Interviewer: The target is a PEP-CTERM protein-sorting domain-containing protein from Alteromonadales.

Target sequence: MKQFFLKGVIASFALAISAGANAGLIGVWGNSTPFATPIQNAGHTFVNVNSATTLEELDTLEQVWLIRRDGDADLNNYVLNGGTLVTEWSGASWAVNSMSMLEADDSFGFASRTSVTFTQEGIDLGFTTNLPNPYSNEGATEFFRSFTGIGEGVDIIATANGYNVGIAGSYGLGNVVALGWDWVDTNALNPMNQLLVNDITGLSFSPKGVPEPGTLVIFALSLIGLASRKFKR

Starting binder: SEIEDTEIAVAFFEENVEKYKRKREKVRAGGSAGTPEDPWDEGLTVEQVTQLISIYKRFLAEARAKLAKLRAAQ

Computed backbone of the complex, before any changes:
Amino acid sequence: MKQFFLKGVIASFALAISAGANAGLIGVWGNSTPFATPIQNAGHTFVNVNSATTLEELDTLEQVWLIRRDGDADLNNYVLNGGTLVTEWSGASWAVNSMSMLEADDSFGFASRTSVTFTQEGIDLGFTTNLPNPYSNEGATEFFRSFTGIGEGVDIIATANGYNVGIAGSYGLGNVVALGWDWVDTNALNPMNQLLVNDITGLSFSPKGVPEPGTLVIFALSLIGLASRKFKR
Amino acid sequence: SEIEDTEIAVAFFEENVEKYKRKREKVRAGGSAGTPEDPWDEGLTVEQVTQLISIYKRFLAEARAKLAKLRAAQ
């Protein structure tokens, strides 16, 4: 009887490990230490990345989270190559302002004791699968990046206190989820952190449909960009 | 008001520039940037703290420019 229970526990642990390996790699750039356990609890593999991480290494990652940092040219190319970028607070300004990954203007915002509301577009990506809507984290929305001048190909996915605090869209072959609020400072003991991580790691982007003539031109331009990078060896 | 909110943002960014300058000196001396208020800063390197200072300085300049425009429009 005890050997039967031990074998059952070992099998369950092996399944959890296999599920984590199959769910892909999540790279965290910046204040990464708080996310290792929540990412592993969500069934994914945590990878610490930074400016020393090469493009080849980045290209193995399912998502990269840019947490309160500026990225670099390799991270920009990771997204162009089909990577998914998710930002926290100042990372949104790098993605939107510095790299122009999404057509929008960003600025700072301030609101005391507000909550984040996901739009239908945010829900369609997978937000509120685990999180309530609205979700409240008193530290998460005090200072934020807000977005205006939203381009045609950019979705508003989250709002707080009347401001657009989350936008998403494609960039090259990849996806950008620019979250402008402070979600690294959420209390590690707050169960809302785990629910947020579960939703972010579970984000889903619709595959592109049948190519249109304009889509083929965009794809060709992306290939030209990739060839140009080879000249920088 | 928008002016008052922008003044709060300027003060916040000024405070964080100075806070992270102090944290950088602590890390240079072999200490940690982590505190009970900011435990997430534990393990930051001098280079990472320097990048955070640069980010806060950039946002400070943005907030000051916004405040000047708002005051000029009064």
């Amino acid at each position: 009887m005890k050997q039967f229970f031990l074998k059952g526990v070992i099998a369950s642990f092996a399944l959890a490990i296999s599920a984590g390996a199959n769910a892909g790699l999540i790279g965290v750039w910046g204040n990464s230490t708080p996310f290792a356990t929540p990412i592993q609890n969500a069934g994914h593999t945590f990878v610490n990345v930074n400016s020393a991480t090469t493009l080849e290494e980045l290209d193995t990652l399912e998502q990269v989270w840019l947490i309160r940092r500026d990225g670099d040219a390799d991270l920009n190319n990771y997204v162009l190559n089909g990577g998914t970028l998710v930002t926290e607070w100042s990372g949104a300004s790098w993605a939107v302002n510095s790299m122009s990954m999404l057509e929008a203007d960003d600025s700072f915002g301030f609101a005391s004791r507000t909550s984040v509301t996901f739009t239908q577009e945010g829900i369609d990506l997978g937000f509120t699968t685990n999180l309530p809507n609205p979700y409240s984290n008193e530290g998460a929305t005090e200072f934020f990046r807000s977005f205006t001048g939203i381009g045609e190909g950019v979705d508003i996915i989250a709002t707080a206190n009347g401001y657009n605090v989350g936008i998403a869209g494609s960039y090259g072959l990849g996806n950008v989820v620019a979250l402008g609020w402070d979600w690294v400072d959420t209390n590690a003991l707050n169960p809302m952190n785990q629910l947020l991580v579960n939703d972010i790691t579970g984000l889903s982007f619709s595959p592109k449909g049948v190519p249109e003539p304009g889509t083929l031109v965009i794809f060709a331009l992306s290939l030209i960009g990739l060839a140009s990078r080879k000249f920088k060896r | 008001s928008e002016i008052e909110d922008t003044e709060i943002a300027v003060a916040f960014f000024e405070e964080n520039v100075e806070k992270y300058k102090r944290k950088r000196e602590k890390v240079r001396a072999g200490g940690s940037a982590g505190t009970p208020e900011d435990p997430w800063d534990e393990g930051l390197t001098v280079e990472q703290v320097t990048q955070l200072i640069s980010i806060y300085k950039r946002f400070l300049a943005e907030a000051r420019a916004k405040l000047a425009k708002l005051r000029a429009a009064q």

All structures and binding outcomes here are predictions, with no measurements behind them.

The first design changes binder Ile55 to Leu and Glu62 to Ile, both in helix 2. Ile55 rests against target Arg69 and Ser90, while Glu62 touches target Phe108 and forms a salt bridge with Arg145. What happens?

Designer: Predicted affinity falls sharply, and the binder can no longer be placed reliably. Losing the salt bridge may contribute, but the two mutations cannot be judged separately. Neither is kept.

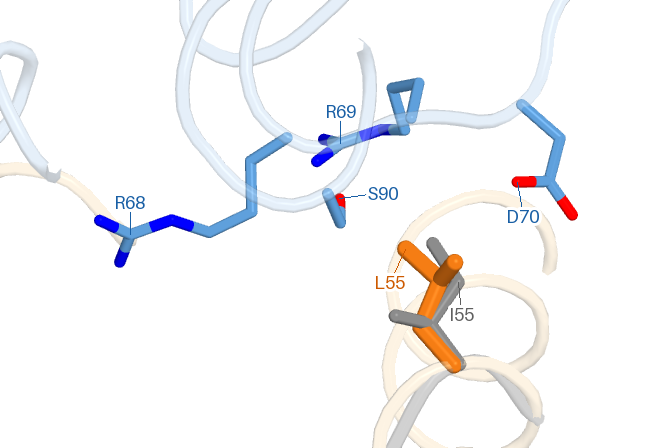
Binder Ile55 to Leu, overlaid on the earlier pose, with the old side chain gray, the new one orange, and target Arg68, Arg69, Asp70 and Ser90 blue. Throughout, dashed lines are the polar contacts of just the one model drawn; some don't hold up in repeat predictions, and the text doesn't count them.

Interviewer: What about Ile55 to Asn together with Ala63 to Tyr, where the alanine touches target Phe108?

Designer: Predicted binding is much weaker, with no trustworthy bound arrangement. Asparagine may suit a packing position poorly, or tyrosine may crowd the target's ring. The starting design stays.

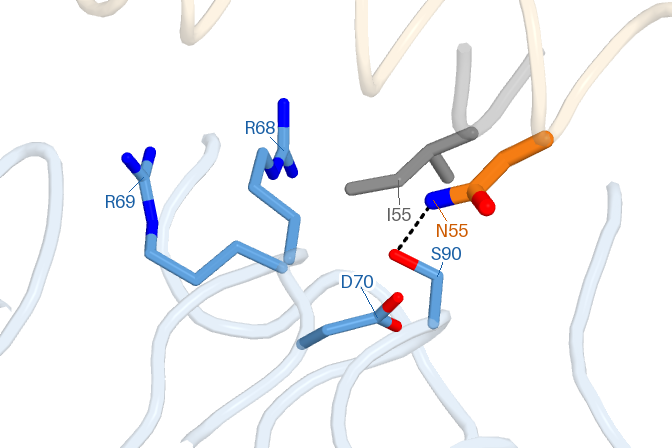
Binder Ile55 to Asn, with target Arg68, Arg69, Asp70 and Ser90.

Interviewer: In helix 1, binder Asp5 lies against target Phe110. What does Asp5 to Gln do?

Designer: Predicted affinity is about the same, and the mutation is not kept. Glutamine touches the same ring, suggesting that this contact needs no negative charge.

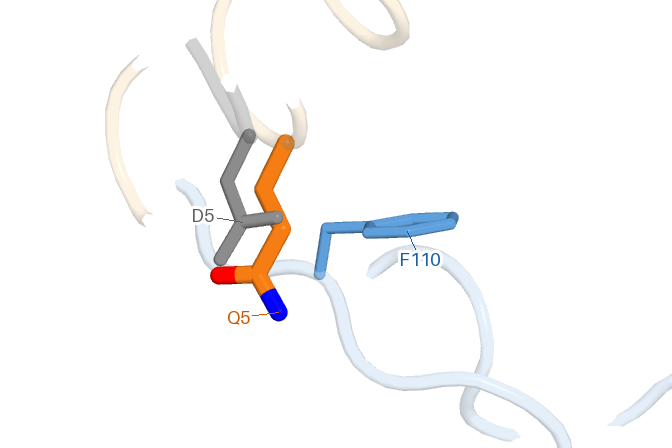
Binder Asp5 to Gln, beside target Phe110.

Interviewer: Binder Tyr56, in helix 2, leans on target Trp89. How does Tyr56 to Trp fare?

Designer: It is predicted to weaken binding and is dropped. The new ring still meets Trp89, but binder Ile8 loses target Phe110. The extra bulk may shift how the helices sit.

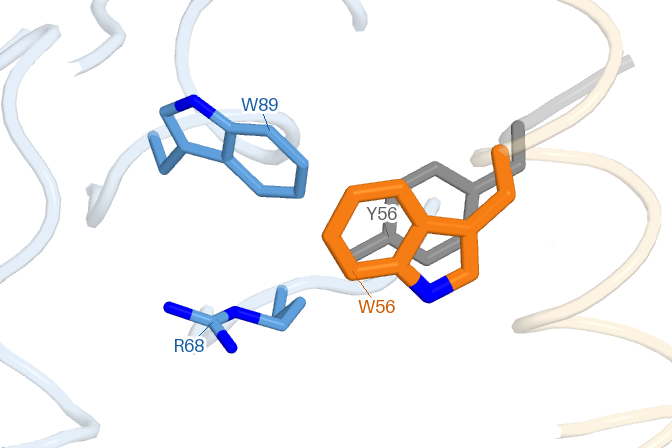
Binder Tyr56 to Trp, with target Arg68 and Trp89.

Interviewer: And Ile55 to Ser alone, at the position against target Arg69 and Ser90?

Designer: Predicted affinity falls, so isoleucine stays. Serine hydrogen-bonds to target Asp70, but binder Trp40 loses its packing against target Val184 and Asp185. A small polar group apparently cannot replace isoleucine's nonpolar bulk.

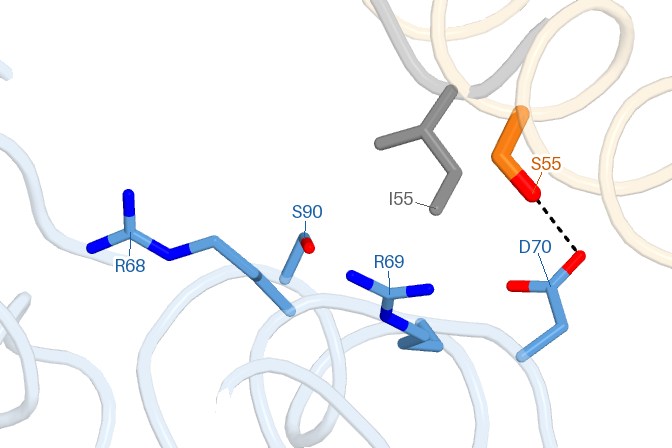
Binder Ile55 to Ser, with target Arg68, Arg69, Asp70 and Ser90.

Interviewer: Next come Trp40 to Leu and Arg58 to Leu. Trp40, in the binder's loop, covers target Pro34, Val184 and Asp185, and Arg58, in helix 2, forms a salt bridge with target Asp70.

Designer: By the model, this design is far less likely to bind, and it is discarded. Its placement is uncertain. Both a broad ring and a charge pair are removed, and either could matter.

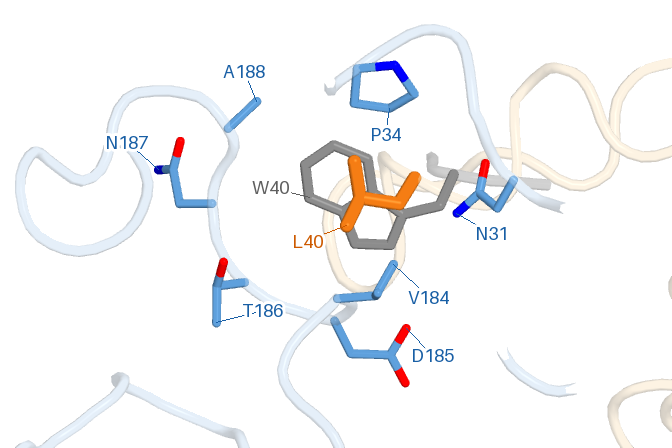
Binder Trp40 to Leu, with target residues including Asn31, Pro34, Val184 and Asp185.

Interviewer: What if only that partner of target Asp70 changes, with Arg58 to Tyr?

Designer: Predicted binding is far weaker, so arginine stays. No dependable pose emerges. Tyrosine has no positive charge to offer Asp70, which points to the salt bridge, although its ring may also fit badly.

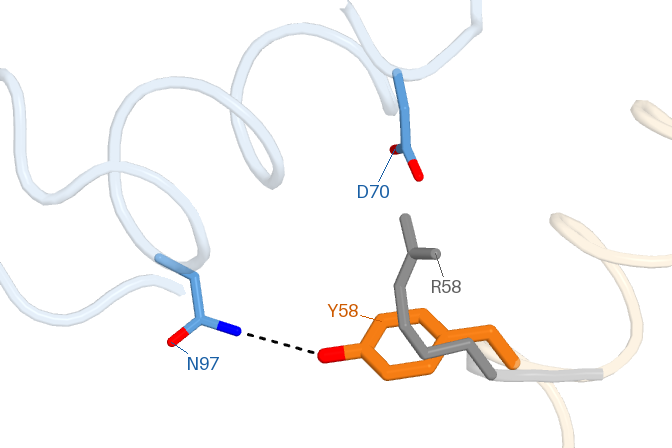
Binder Arg58 to Tyr, with target Asp70 and Asn97.

Interviewer: Back at the binder tyrosine against target Trp89, what comes of Tyr56 to Leu?

Designer: Predicted affinity rises, making this the best design so far. Leucine only grazes Trp89, so added contact does not explain the gain. Given the tryptophan result, a bulky ring here may get in the way.

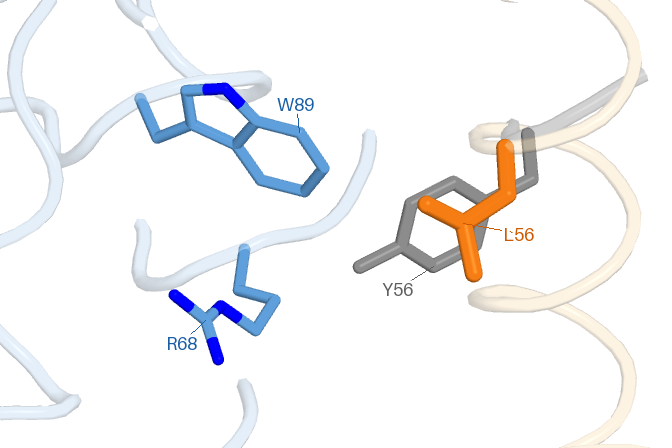
Binder Tyr56 to Leu, with target Arg68 and Trp89.

Interviewer: In that design, Gln48 of helix 2 hydrogen-bonds to the backbone of target Gly30. What about Gln48 to Asp?

Designer: It is predicted to strengthen binding and joins Leu56 in the best design so far. Aspartate lies against target Arg69 and forms a salt bridge with it, while binder Ile55 gains contact with target Asp70. Pairing opposite charges probably outweighs the old hydrogen bond.

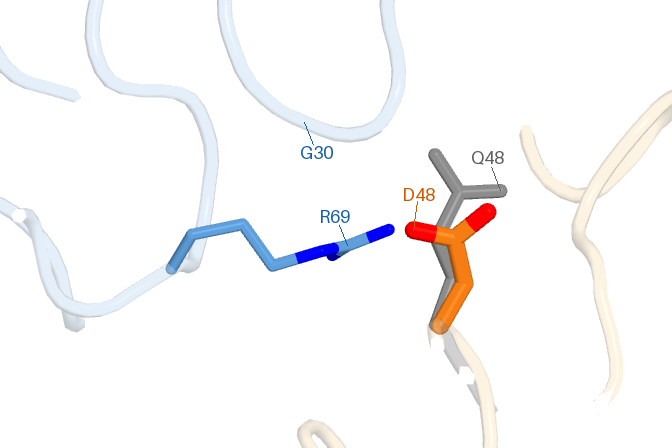
Binder Gln48 to Asp, with target Gly30 and Arg69.

Interviewer: Suppose that new partner of target Arg69 changes again, Asp48 to Tyr.

Designer: Predicted binding is weaker, and aspartate remains. Tyrosine spreads over target Gly30, Asn31, Arg68 and Arg69 and hydrogen-bonds to the Arg68 backbone. However, the salt bridge goes, as does a hydrogen bond from binder Asp41 to target Asn31. Charge seems more valuable here than wider contact.

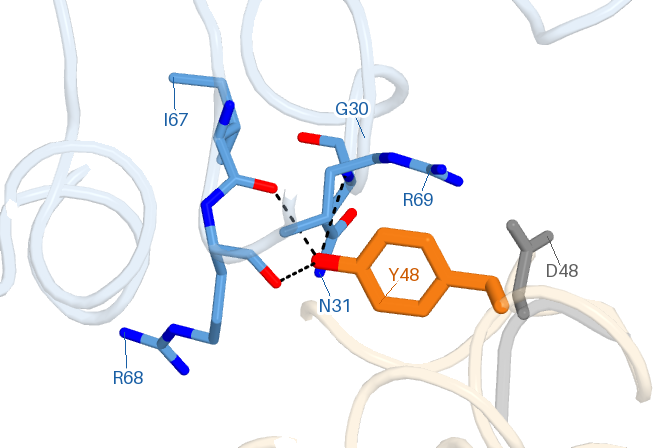
Binder Asp48 to Tyr, with target Gly30, Asn31, Ile67, Arg68 and Arg69.

Interviewer: Binder Ile55 now sits against target Arg69 and Asp70. What does Ile55 to Arg give?

Designer: A steep fall in predicted affinity, so it is rejected. There is no reliable complex to inspect, but a long, positive side chain could crowd the site or repel Arg69, even with Asp70 nearby.

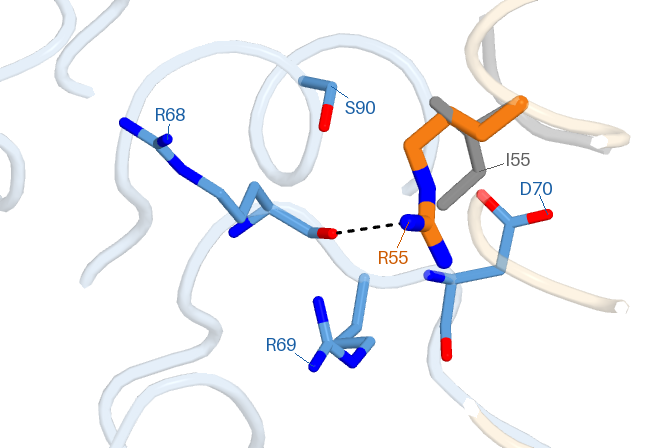
Binder Ile55 to Arg, with target Arg68, Arg69, Asp70 and Ser90.

Interviewer: How about Phe13 to Met with Glu42 to Met? Phe13, in helix 1, contacts target Trp89, and Glu42, in the loop, just brushes target Thr33.

Designer: Together they are predicted to diminish binding, and neither is kept. Neither methionine holds a steady target contact, and binder Trp40 and Leu52 lose target Val184 and Arg69, respectively. Lost aromatic packing is a plausible cause, though it is not isolated.

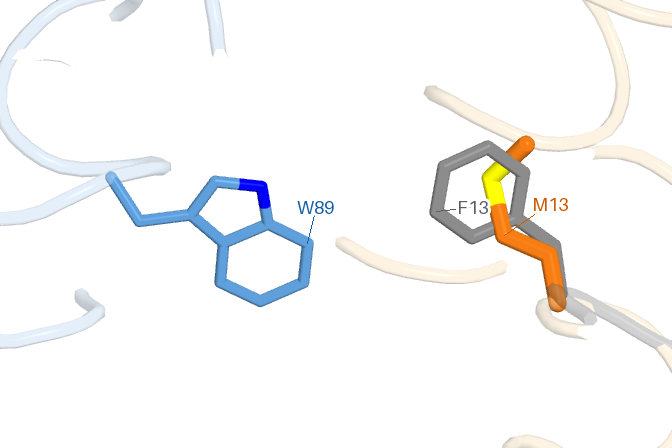
Binder Phe13 to Met, beside target Trp89.

Interviewer: Binder Trp40 now touches target Val184 and Asp185, hydrogen-bonds to the latter, and bonds through its backbone to target Asn31. What follows from Trp40 to Asn?

Designer: The model makes this design less likely to bind, so tryptophan stays. Asparagine keeps the Asn31 bond, touches target Pro34 and hydrogen-bonds to the Val184 backbone. These contacts probably cannot make up for the large ring's packing.

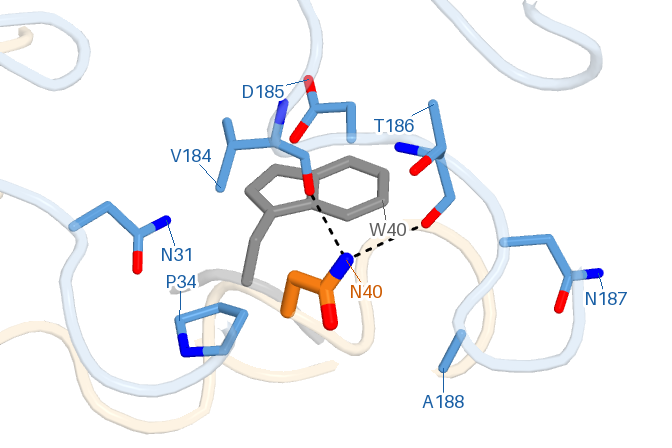
Binder Trp40 to Asn, with target residues including Asn31, Pro34, Val184 and Asp185.

Interviewer: Another design combines Asp5 to Asn, against target Phe110, with Gln51 to Asn, in helix 2 against target Arg69. How does it do?

Designer: The pair is predicted to boost binding, and both enter the best design so far. Asn5 still touches Phe110. Asn51 nestles against target Arg69 and Asp70 and hydrogen-bonds to both, including the Asp70 backbone. Binder Glu47 also gains a hydrogen bond to target Ser51. This polar network may explain the gain, but neither mutation is tested alone.

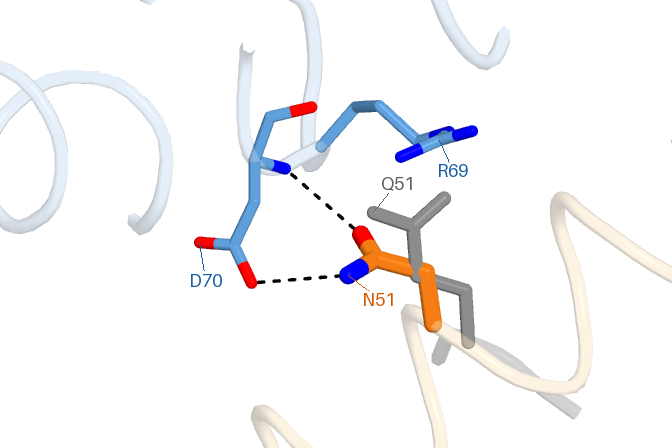
Binder Gln51 to Asn, with target Arg69 and Asp70.

Interviewer: Binder Glu62 now meets target Ser107 and Phe108, hydrogen-bonds to the Phe108 backbone and pairs with Arg145. What about Glu62 to Asn?

Designer: Predicted affinity falls, and glutamate is retained. Asparagine makes no lasting target contact, probably because it lacks both the reach and the charge.

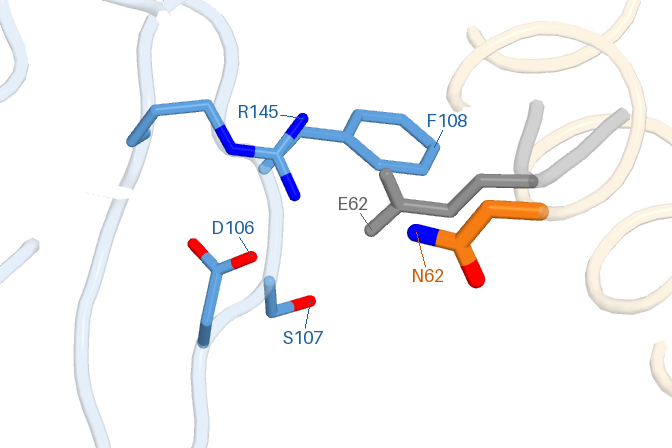
Binder Glu62 to Asn, with target Asp106, Ser107, Phe108 and Arg145.

Interviewer: Binder Glu47, in helix 2, has that bond to target Ser51 and a salt bridge with target Arg69. And Glu47 to Lys?

Designer: It is predicted to weaken binding and is set aside. Lysine keeps the hydrogen bond but loses the salt bridge. Binder Asp48 and Leu52 gain packing against Arg69, which apparently does not offset the reversed charge.

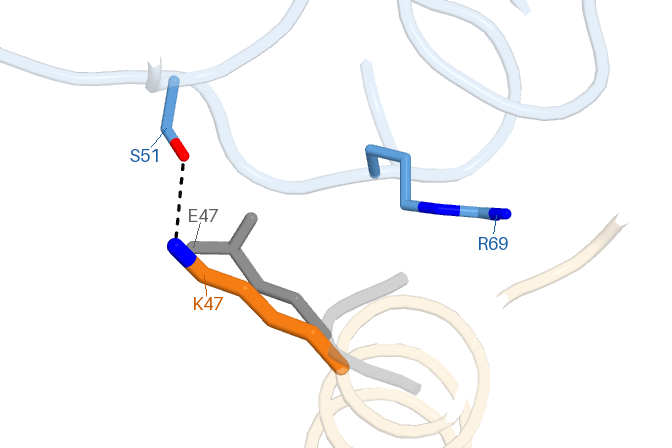
Binder Glu47 to Lys, with target Ser51 and Arg69.

Interviewer: Binder Leu56 hardly reaches target Trp89. What does Leu56 to Lys do?

Designer: Predicted binding is essentially unchanged, so leucine stays. Lysine also only skims Trp89. Avoiding a bulky ring seems to matter more here than being hydrophobic.

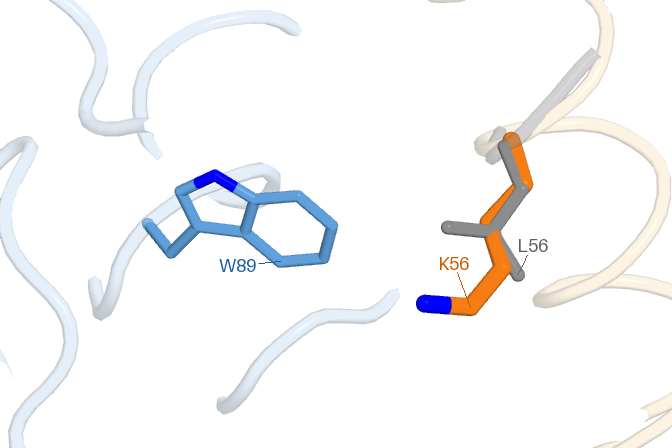
Binder Leu56 to Lys, beside target Trp89.

Interviewer: Binder Phe59, in helix 2, sits among target Trp89, Ser90, Ser93 and Arg145. What happens with Phe59 to Tyr?

Designer: Predicted affinity holds about level, and phenylalanine stays. Tyrosine keeps those contacts and adds a hydrogen bond to Ser93, which may only repay the cost of taking its hydroxyl out of water.

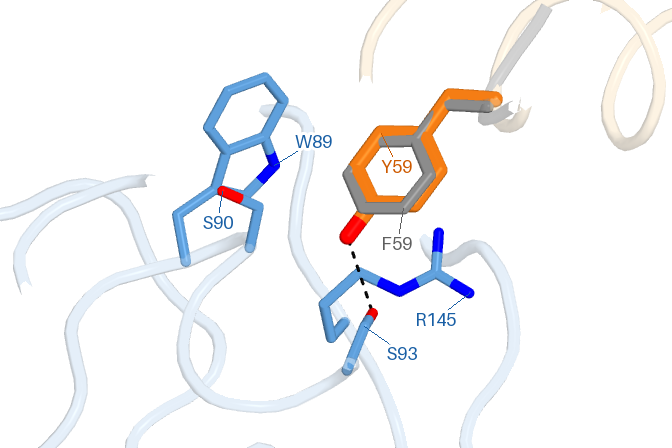
Binder Phe59 to Tyr, with target Trp89, Ser90, Ser93 and Arg145.

Interviewer: Which design is best overall?

Designer: The one carrying Asp5 to Asn, Gln48 to Asp, Gln51 to Asn and Tyr56 to Leu. Its predicted binding is far stronger than the starting design's, and its interface is modelled with confidence.

Final binder: SEIENTEIAVAFFEENVEKYKRKREKVRAGGSAGTPEDPWDEGLTVEDVTNLISILKRFLAEARAKLAKLRAAQ

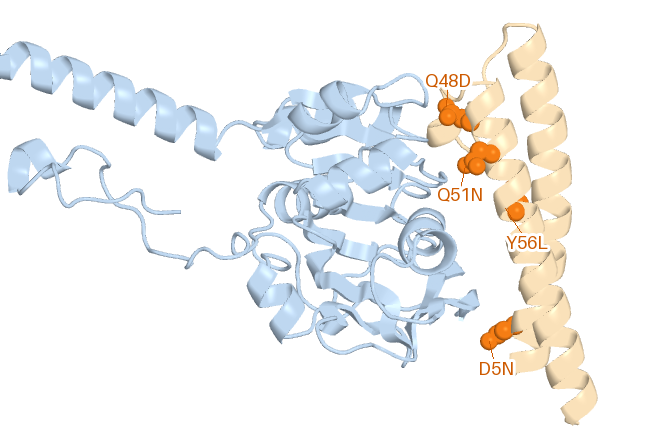
The final complex, with the target pale blue, the binder pale orange, and side chains that differ from the start as orange spheres.

Interviewer: So what does this target want from a binder?

Designer: The predictions favor matched charges and hydrogen bonds around target Arg69 and Asp70. That means acidic binder residues at 47 and 48 for the arginine, Arg58 for the aspartate, and probably a short amide at 51 reaching both, with nonpolar Ile55 alongside. A long acidic side chain at binder position 62 serves target Arg145.

They also favor keeping the packing that surrounds those polar contacts: binder Trp40 against target Val184 and Asp185, Phe or Tyr at binder position 59 by target Trp89, and helix 1 along target Phe108, Phe110 and Phe143.

They argue against a bulky ring at binder position 56, a polar or charged residue at 55, a smaller residue at 40, and giving up any of the salt bridges. Extra contacts or hydrogen bonds do not by themselves raise predicted affinity.